Biochemist: The target is a bacterial SH3 domain-containing protein.

Target sequence: MRITTALVSHEISQPHPMRVDIGDRVVVGERDADWPAFVFVTGDAGSGRVPLRYLSRARPVAVVNTPYDTSELPTREGDVIEVVREDRASGWLWCRSLDGRQGWVPATSLVD

Starting minibinder: PHMTRPEKRAFYKRITERSEEIFRMMREGNNEEARRAIRELLRELASAPKRLRRFLIELLRELQ

Modelled complex:
């Protein structure tokens, strides 16, 4: 079990996260200004940020080439959470809170 | 009072290390040792954020 602690808050701005799978089509929006490896997308089930490398190059509608869950885990300073896995290319970690919620958290908000 | 960034990082790194030790004790079935470690940490954290203290208190309840 790997544990970390949040140094700063991570706020969520996308109210309806979604899971996408290979072959799903999404409308590609703006690139994330803070996280340039990501782009904001909208699909049938929701919206969120997705790594650019997980999408085809087609625009304005891209095809998903890698399964991805856009769920993000909100954090506050001092939260103790479990690190389940790391996406080194994006710089985000998939984490689990102690109450069982899961989602992506930027590594820069966490203790190394 | 406000901690500097290096102080905050060091503080939460210590919290992380202590929490890993506590979870290890729990996995090994050493519940008395885990309870003692949680109580020691709570005493050190009298001024820490409320959520962190609540986390530790809930762990104690699970070990009762």
């Amino acid at each position: 079990m790997r544990i970390t602690t949040a140094l700063v808050s991570h706020e969520i701005s996308q109210p309806h996260p979604m899971r996408v799978d290979i072959g799903d089509r999404v409308v590609v929006g703006e690139r994330d200004a803070d996280w340039p490896a990501f782009v904001f997308v909208t699909g049938d089930a929701g919206s969120g940020r997705v790594p650019l490398r997980y999408l085809s190059r087609a625009r304005p509608v891209a095809v998903v080439n890698t399964p991805y869950d856009t769920s993000e885990l909100p954090t506050r300073e001092g939260d103790v959470i479990e690190v389940v896995r790391e996406d080194r290319a994006s710089g985000w970690l998939w984490c689990r809170s102690l109450d069982g919620r899961q989602g992506w958290v930027p590594a820069t908000s966490l203790v190394d | 009072p406000h901690m500097t960034r290096p102080e905050k990082r060091a503080f939460y790194k210590r919290i992380t290390e202590r929490s890993e030790e506590i979870f290890r004790m729990m996995r090994e079935g050493n519940n008395e040792e885990a309870r003692r470690a949680i109580r020691e940490l709570l005493r050190e954290l009298a001024s820490a954020p409320k959520r962190l203290r609540r986390f530790l208190i809930e762990l104690l309840r699970e070990l009762q």

Structural biologist: All structures and outcomes here are computed predictions, not laboratory measurements.

Biochemist: What does the first step, Tyr12Val/Ser19Ile/Phe55Leu, do to the binder?

Structural biologist: Tyr12 lies against the target's Thr5, Leu7 and Gly78 and hydrogen-bonds to its Glu77. Ser19 grazes target Ile3 and Val80, and Phe55 covers target Val80 and Leu98. The modelled interaction is essentially unchanged, so the starting design remains our baseline. Val12 loses the hydrogen bond, but closer packing by Ile19 may compensate.

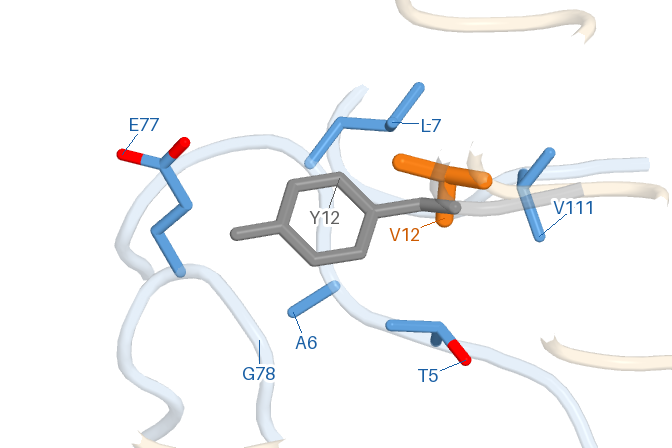
Tyr12Val near target Thr5, Leu7 and Glu77, with the old side chain gray, the new orange and target residues blue. Each close-up shows one of several predicted models, with close polar atoms joined by dashes; the discussion ignores those that don't recur across predictions.

Biochemist: What about Phe23Tyr/Glu62Met?

Structural biologist: Phe23, in helix 1, rests on the target's Met1 and Ile3; Glu62, in helix 3, has no stable partner. The modelled interaction gets stronger, making this the baseline. Tyr23 keeps both contacts, while Glu58 and, faintly, Met62 reach target Leu98. Covering that leucine may help, though neither mutation is tested alone.

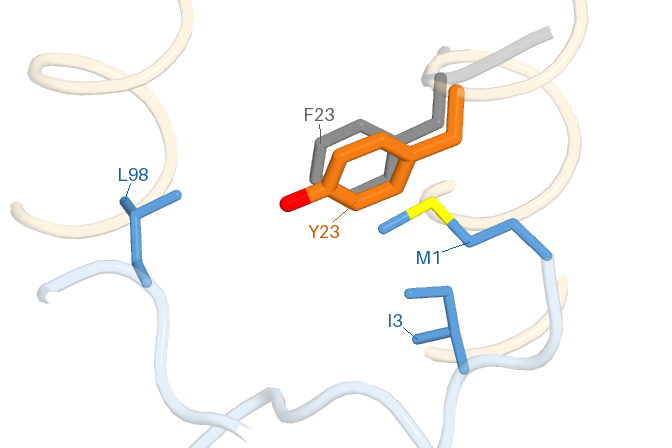
Phe23Tyr beside target Met1, Ile3 and Leu98.

Biochemist: And Tyr12Arg/Arg51Ile?

Structural biologist: Tyr12 bonds to target Glu77, while Arg51 forms a salt bridge with target Asp79 despite the like-charged Arg76 beside it. The pair is predicted to be severely damaging and is dropped. No reliable pose emerges, so blaming those lost bonds is only an inference.

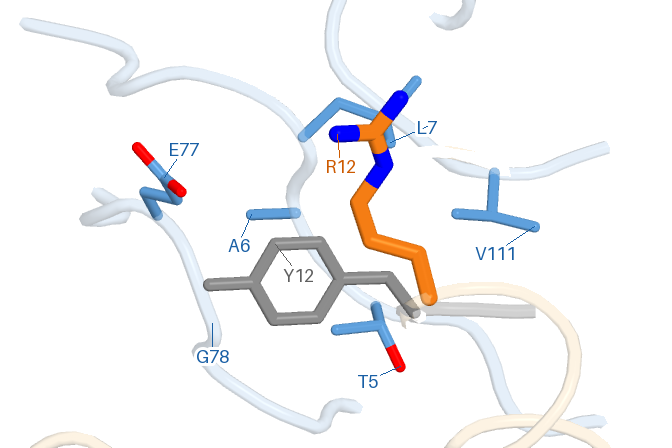
Tyr12Arg overlaid on the earlier pose, near target Leu7 and Glu77.

Biochemist: How does Lys8Asn/Met62Glu fare?

Structural biologist: Lys8 pairs with the target's Glu77 and bonds to its Leu7 backbone; Met62 brushes its Leu98. The modelled interaction gets much weaker, and the baseline stands. Short, neutral Asn8 makes neither bond and Glu62 loses contact, so both may contribute.

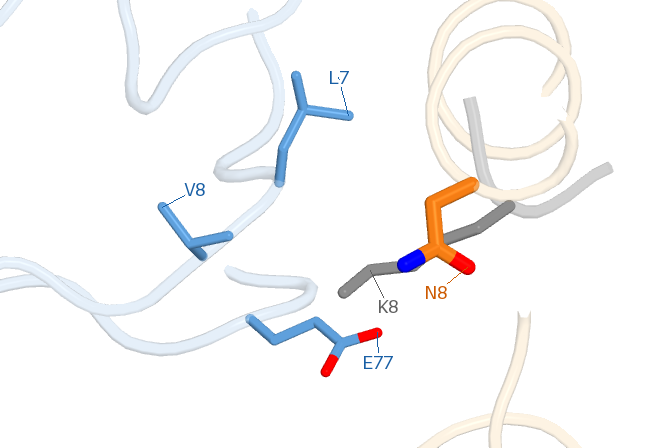
Lys8Asn beside target Leu7 and Glu77.

Biochemist: What happens with Thr16Ser/Glu33Asp?

Structural biologist: Thr16 touches Ile3 and Thr4 on a target strand and hydrogen-bonds to its Thr5. Glu33, in helix 2, is outside the interface. This step is predicted to be advantageous and is kept. Ser16 adds a bond to the Thr5 backbone, while Asp33 stays uninvolved. Losing a methyl group may let the helix settle closer to the strand.

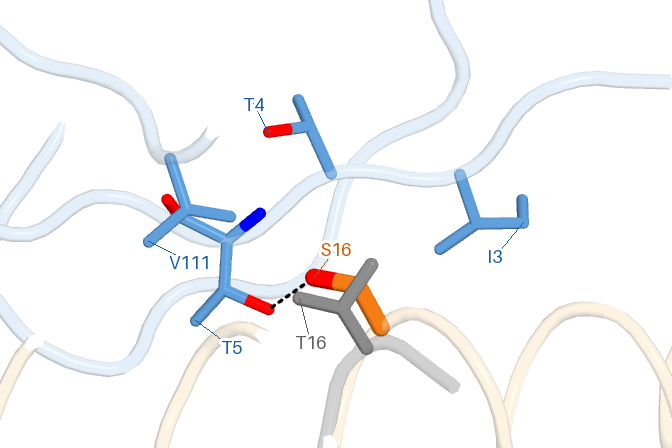
Thr16Ser against target Ile3, Thr4 and Thr5.

Biochemist: And Arg9Gln/Arg51His?

Structural biologist: These arginines form salt bridges with target Asp112 and Asp79, respectively. Replacing them makes the modelled interaction far weaker, so both stay. Gln9 touches target Val111 and His51 hydrogen-bonds to Asp79, but these contacts apparently cannot replace charge pairing.

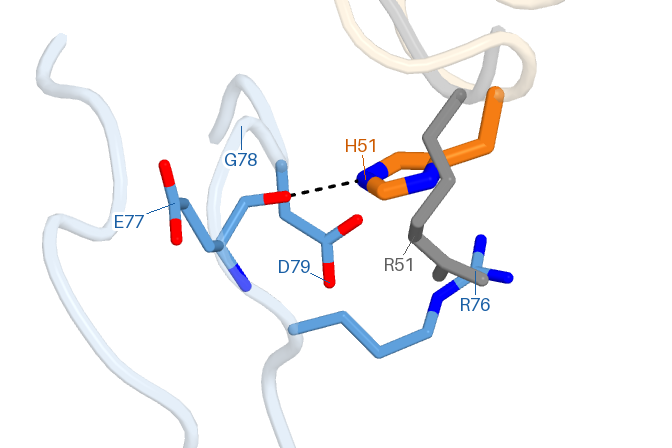
Arg51His near target Arg76, Glu77 and Asp79.

Biochemist: What comes of Ile15Gln/Glu20Gln/Phe55Tyr?

Structural biologist: Ile15 skims target Thr5 and Val80, Glu20 bonds to the target's Ile3 backbone beside Arg2, and Phe55 covers its Val80 and Leu98. The trio is predicted to be very damaging and is discarded. Gln20 still bonds to the backbone, but Tyr55 and Met62 are off Leu98. Lost packing or the lost negative charge could be responsible.

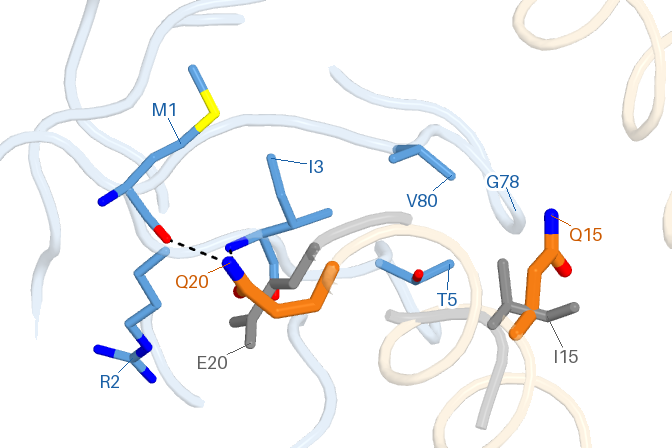
Glu20Gln and Ile15Gln with target Arg2, Ile3 and Val80.

Biochemist: How about Arg51His/Phe55Val/Met62Val, all in helix 3?

Structural biologist: Arg51 pairs with target Asp79, while Phe55 and Met62 share target Leu98. The modelled interaction weakens sharply, so none is kept. The salt bridge disappears, Val55 misses target Val80, and Val62 has no steady partner. These side chains are probably too short.

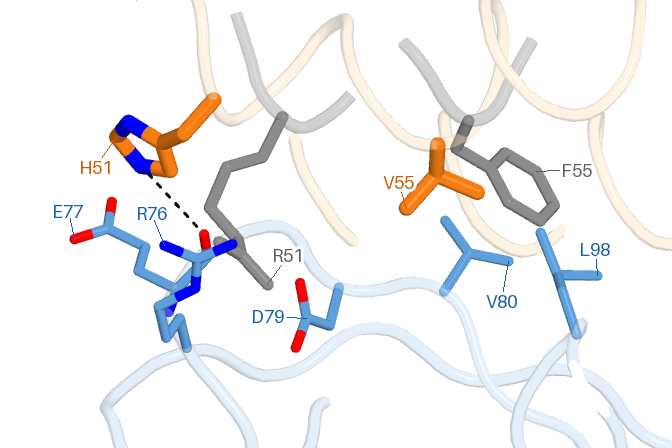
Arg51His and Phe55Val near target Asp79, Val80 and Leu98.

Biochemist: And Tyr23Asp/Glu58Met?

Structural biologist: Tyr23 covers the target's Met1 and Ile3, and Glu58 leans on its Leu98. Predicted to be highly damaging, the step is rejected. The binder cannot be placed with confidence, but a carboxylate plausibly suits that nonpolar patch worse than a ring.

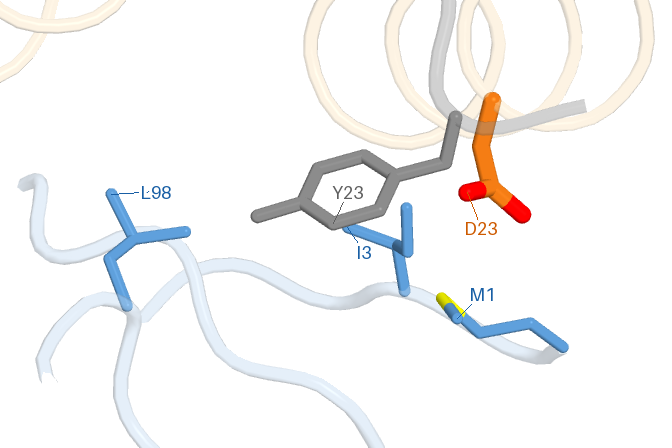
Tyr23Asp with target Met1, Ile3 and Leu98.

Biochemist: What does Arg9Lys/Glu20Arg do?

Structural biologist: Arg9 meets target Leu7 and Asp112; Glu20 meets target Arg2 and Ile3. The modelled interaction gets much weaker, leaving the baseline in place. Lys9 loses the salt bridge and Arg20 the backbone bond. The target's Arg2 may also repel the new positive charge.

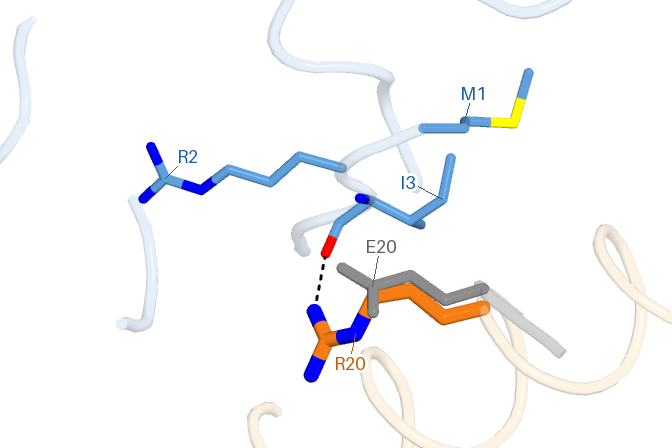
Glu20Arg beside target Met1, Arg2 and Ile3.

Biochemist: And Ser19Thr/Glu20Tyr?

Structural biologist: Both original residues touch target Ile3, with Glu20 bonding to its backbone. The modelled interaction gets weaker, and neither mutation is retained. Thr19 adds target Val80 and Tyr20 reaches target Met1, but that packing seemingly fails to repay the lost hydrogen bond.

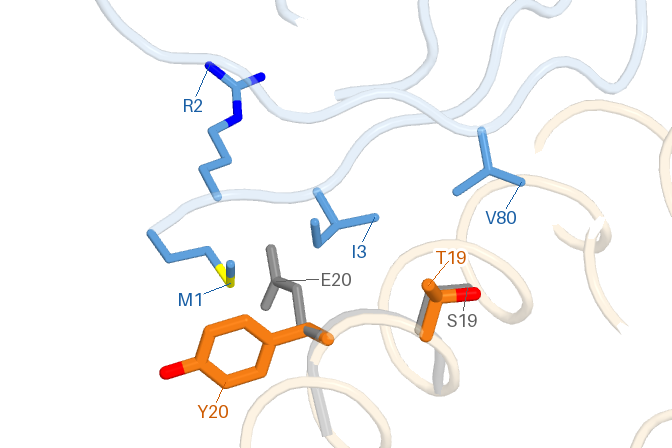
Glu20Tyr and Ser19Thr near target Met1, Ile3 and Val80.

Biochemist: What about Lys8Leu/Arg9Leu?

Structural biologist: Lys8 and Arg9 both touch the target's Leu7 and pair with its Glu77 and Asp112, respectively. The change is predicted to be severely damaging and is dropped. The binder shifts, leaving Leu8 unpartnered and Leu9 on target Pro60, which suggests that the charges help position helix 1.

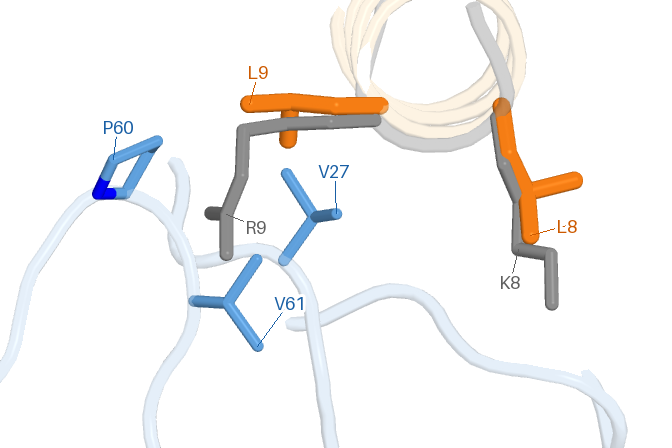
Arg9Leu and Lys8Leu near target Val27, Pro60 and Val61, with the old binder overlaid on the new pose.

Biochemist: How does Lys8Phe/Tyr23Phe turn out?

Structural biologist: Lys8 pairs with the target's Glu77, and Tyr23 lies on its Met1 and Ile3. The modelled interaction is far weaker, so the baseline holds. Both new rings make contacts, but the salt bridge goes, and binder Glu58 and Met62 leave target Leu98. The lost charge is a likely cause, though the lost hydroxyl may matter too.

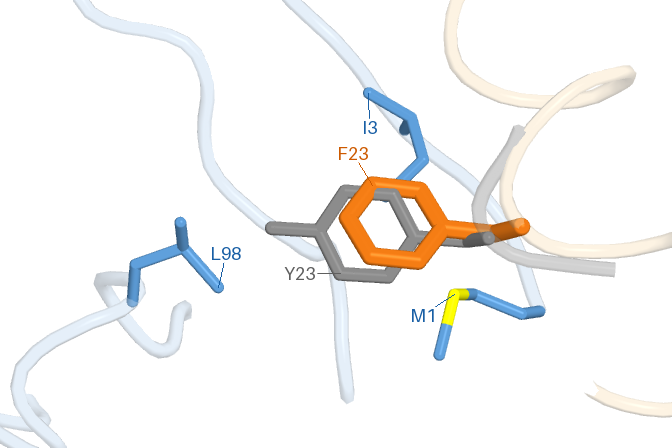
Tyr23Phe beside target Met1, Ile3 and Leu98.

Biochemist: And Arg9Gln/Arg51Tyr/Phe55Ala?

Structural biologist: The arginines engage target Asp112 and Asp79, and Phe55 spans target Val80 and Leu98. This step is predicted to be very damaging and is set aside. Without a trustworthy pose, contacts cannot explain it, though it removes charge and nonpolar bulk together.

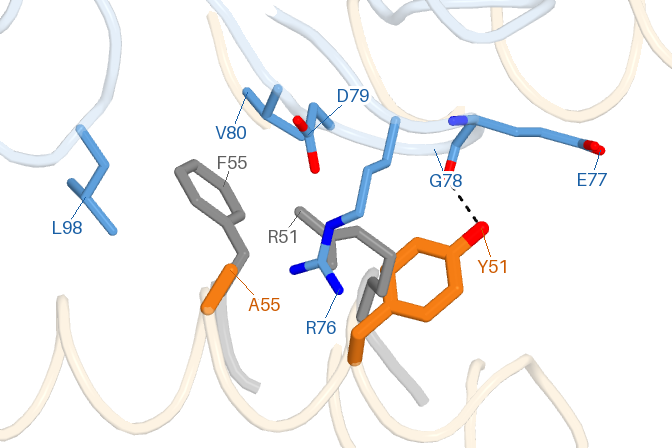
Arg51Tyr and Phe55Ala with target Asp79, Val80 and Leu98.

Biochemist: What follows from Glu20Asp/Phe55Glu?

Structural biologist: Glu20 reaches the target's Ile3 backbone, and Phe55 its Val80 and Leu98. The modelled interaction weakens greatly, so both originals stay. The pose is uncertain; Asp20 may fall short, and Glu55 would bring charge to a hydrophobic patch.

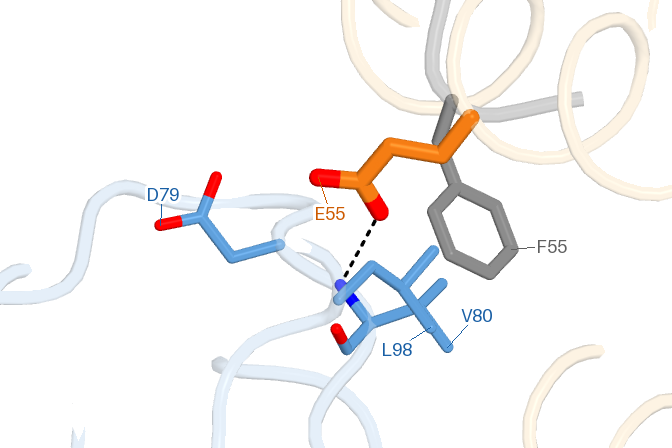
Phe55Glu near target Asp79, Val80 and Leu98.

Biochemist: And Arg9Phe/Ser16Asp?

Structural biologist: Arg9 pairs with target Asp112, and Ser16 hydrogen-bonds to target Thr5. The pair is predicted to be highly damaging and is discarded. There is no dependable structure, but aspartate may fit poorly so close to the strand, and phenylalanine cannot form a salt bridge.

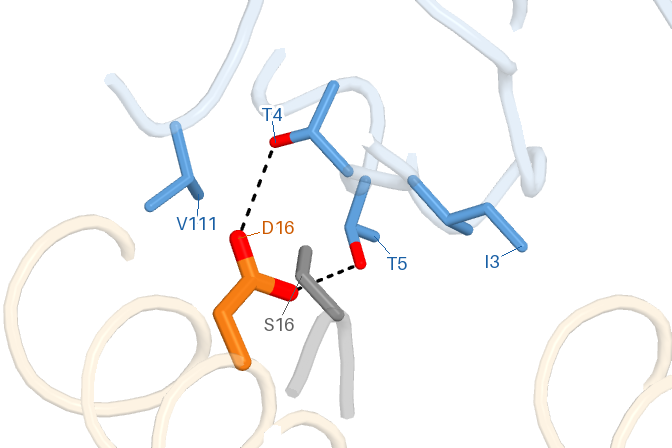
Ser16Asp with target Ile3, Thr4 and Thr5.

Biochemist: What about Tyr12Ala/Arg51His?

Structural biologist: Tyr12 spans the target's Thr5, Leu7, Glu77 and Gly78, and Arg51 pairs with its Asp79. The modelled interaction gets far weaker, and the baseline stays. No clear pose results. Since valine at binder position 12 is tolerated in the first step's combination, losing Arg51 may matter more, but this does not isolate it.

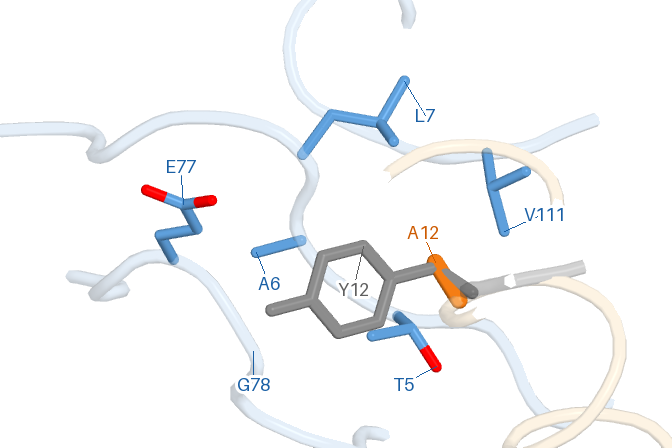
Tyr12Ala near target Thr5, Leu7 and Glu77.

Biochemist: What happens with Lys8Arg/Leu52Thr/Glu58Lys?

Structural biologist: Lys8 pairs with the target's Glu77, Leu52 grazes its Gly78 and Val80, and Glu58 touches its Leu98. The modelled interaction gets stronger, and all three mutations join the baseline. Arg8 preserves the salt bridge and Lys58 the Leu98 contact, while Thr52 hydrogen-bonds to the Gly78 backbone. That added bond is a plausible contributor.

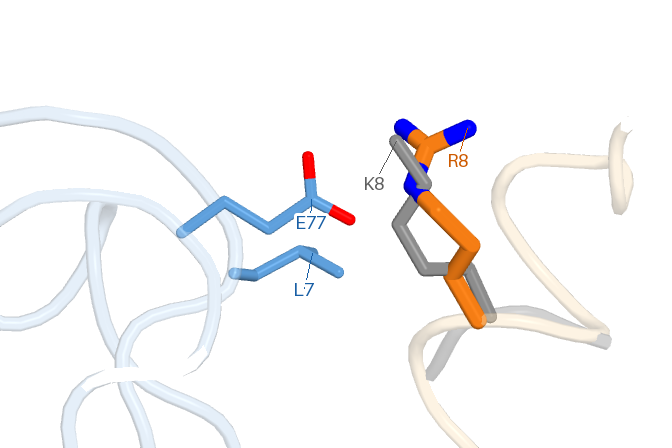
Lys8Arg beside target Leu7 and Glu77.

Biochemist: And Ser19Val/Phe55Tyr?

Structural biologist: Ser19 touches the target's Ile3, and Phe55 its Val80 and Leu98. This step is predicted to be advantageous and is carried forward. Val19 spans Ile3 and Val80, Tyr55 retains both partners, and binder Arg9 bonds to the target's Leu110 backbone. Fuller hydrophobic packing may explain the gain. It also suggests that the loss with Ile15Gln/Glu20Gln/Phe55Tyr is not due to tyrosine alone.

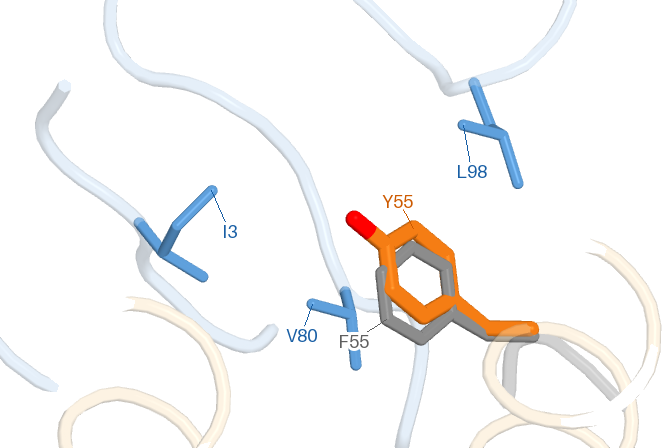
Phe55Tyr with target Ile3, Val80 and Leu98.

Biochemist: Which design is best overall?

Structural biologist: This last baseline, whose modelled interaction is far stronger than the starting design's. It carries Lys8Arg/Thr16Ser/Ser19Val/Phe23Tyr/Glu33Asp/Leu52Thr/Phe55Tyr/Glu58Lys/Glu62Met.

Final sequence: PHMTRPERRAFYKRISERVEEIYRMMREGNNEDARRAIRELLRELASAPKRTRRYLIKLLRMLQ

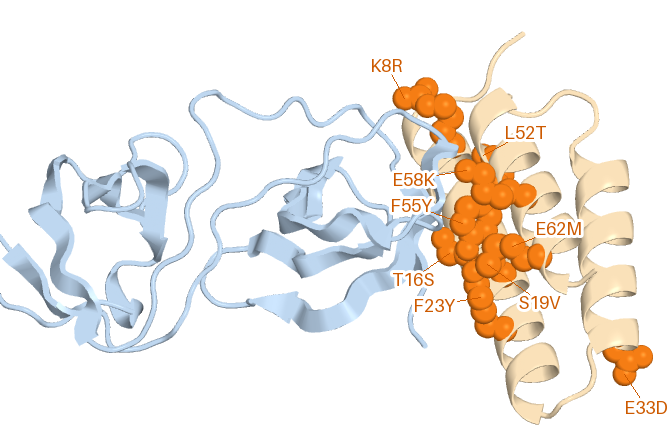
The final complex, with the target pale blue, the binder pale orange and side chains that differ from the start as orange spheres.

Biochemist: So what does this target want from a binder?

Structural biologist: On helix 1, the predictions favor a positive residue at 8 for target Glu77, arginine at 9 near the target's C-terminus, and Tyr12 across its Thr5 and Leu7, though valine is tolerated there in one combination. Along the target's first strand, they favor a small hydrogen-bonding serine at 16, a compact hydrophobe at 19, glutamate at 20 and tyrosine at 23.

On helix 3, they favor Arg51 for target Asp79, Thr52 for the target's Gly78 backbone, and an aromatic ring at 55 with long side chains at 58 and 62 around target Leu98.

They disfavor removing the positive charges at binder positions 8, 9 and 51, replacing Glu20, putting acids at 16, 23 or 55, and shrinking 55 to valine or alanine. Because every step combines mutations, each single-position preference remains an inference.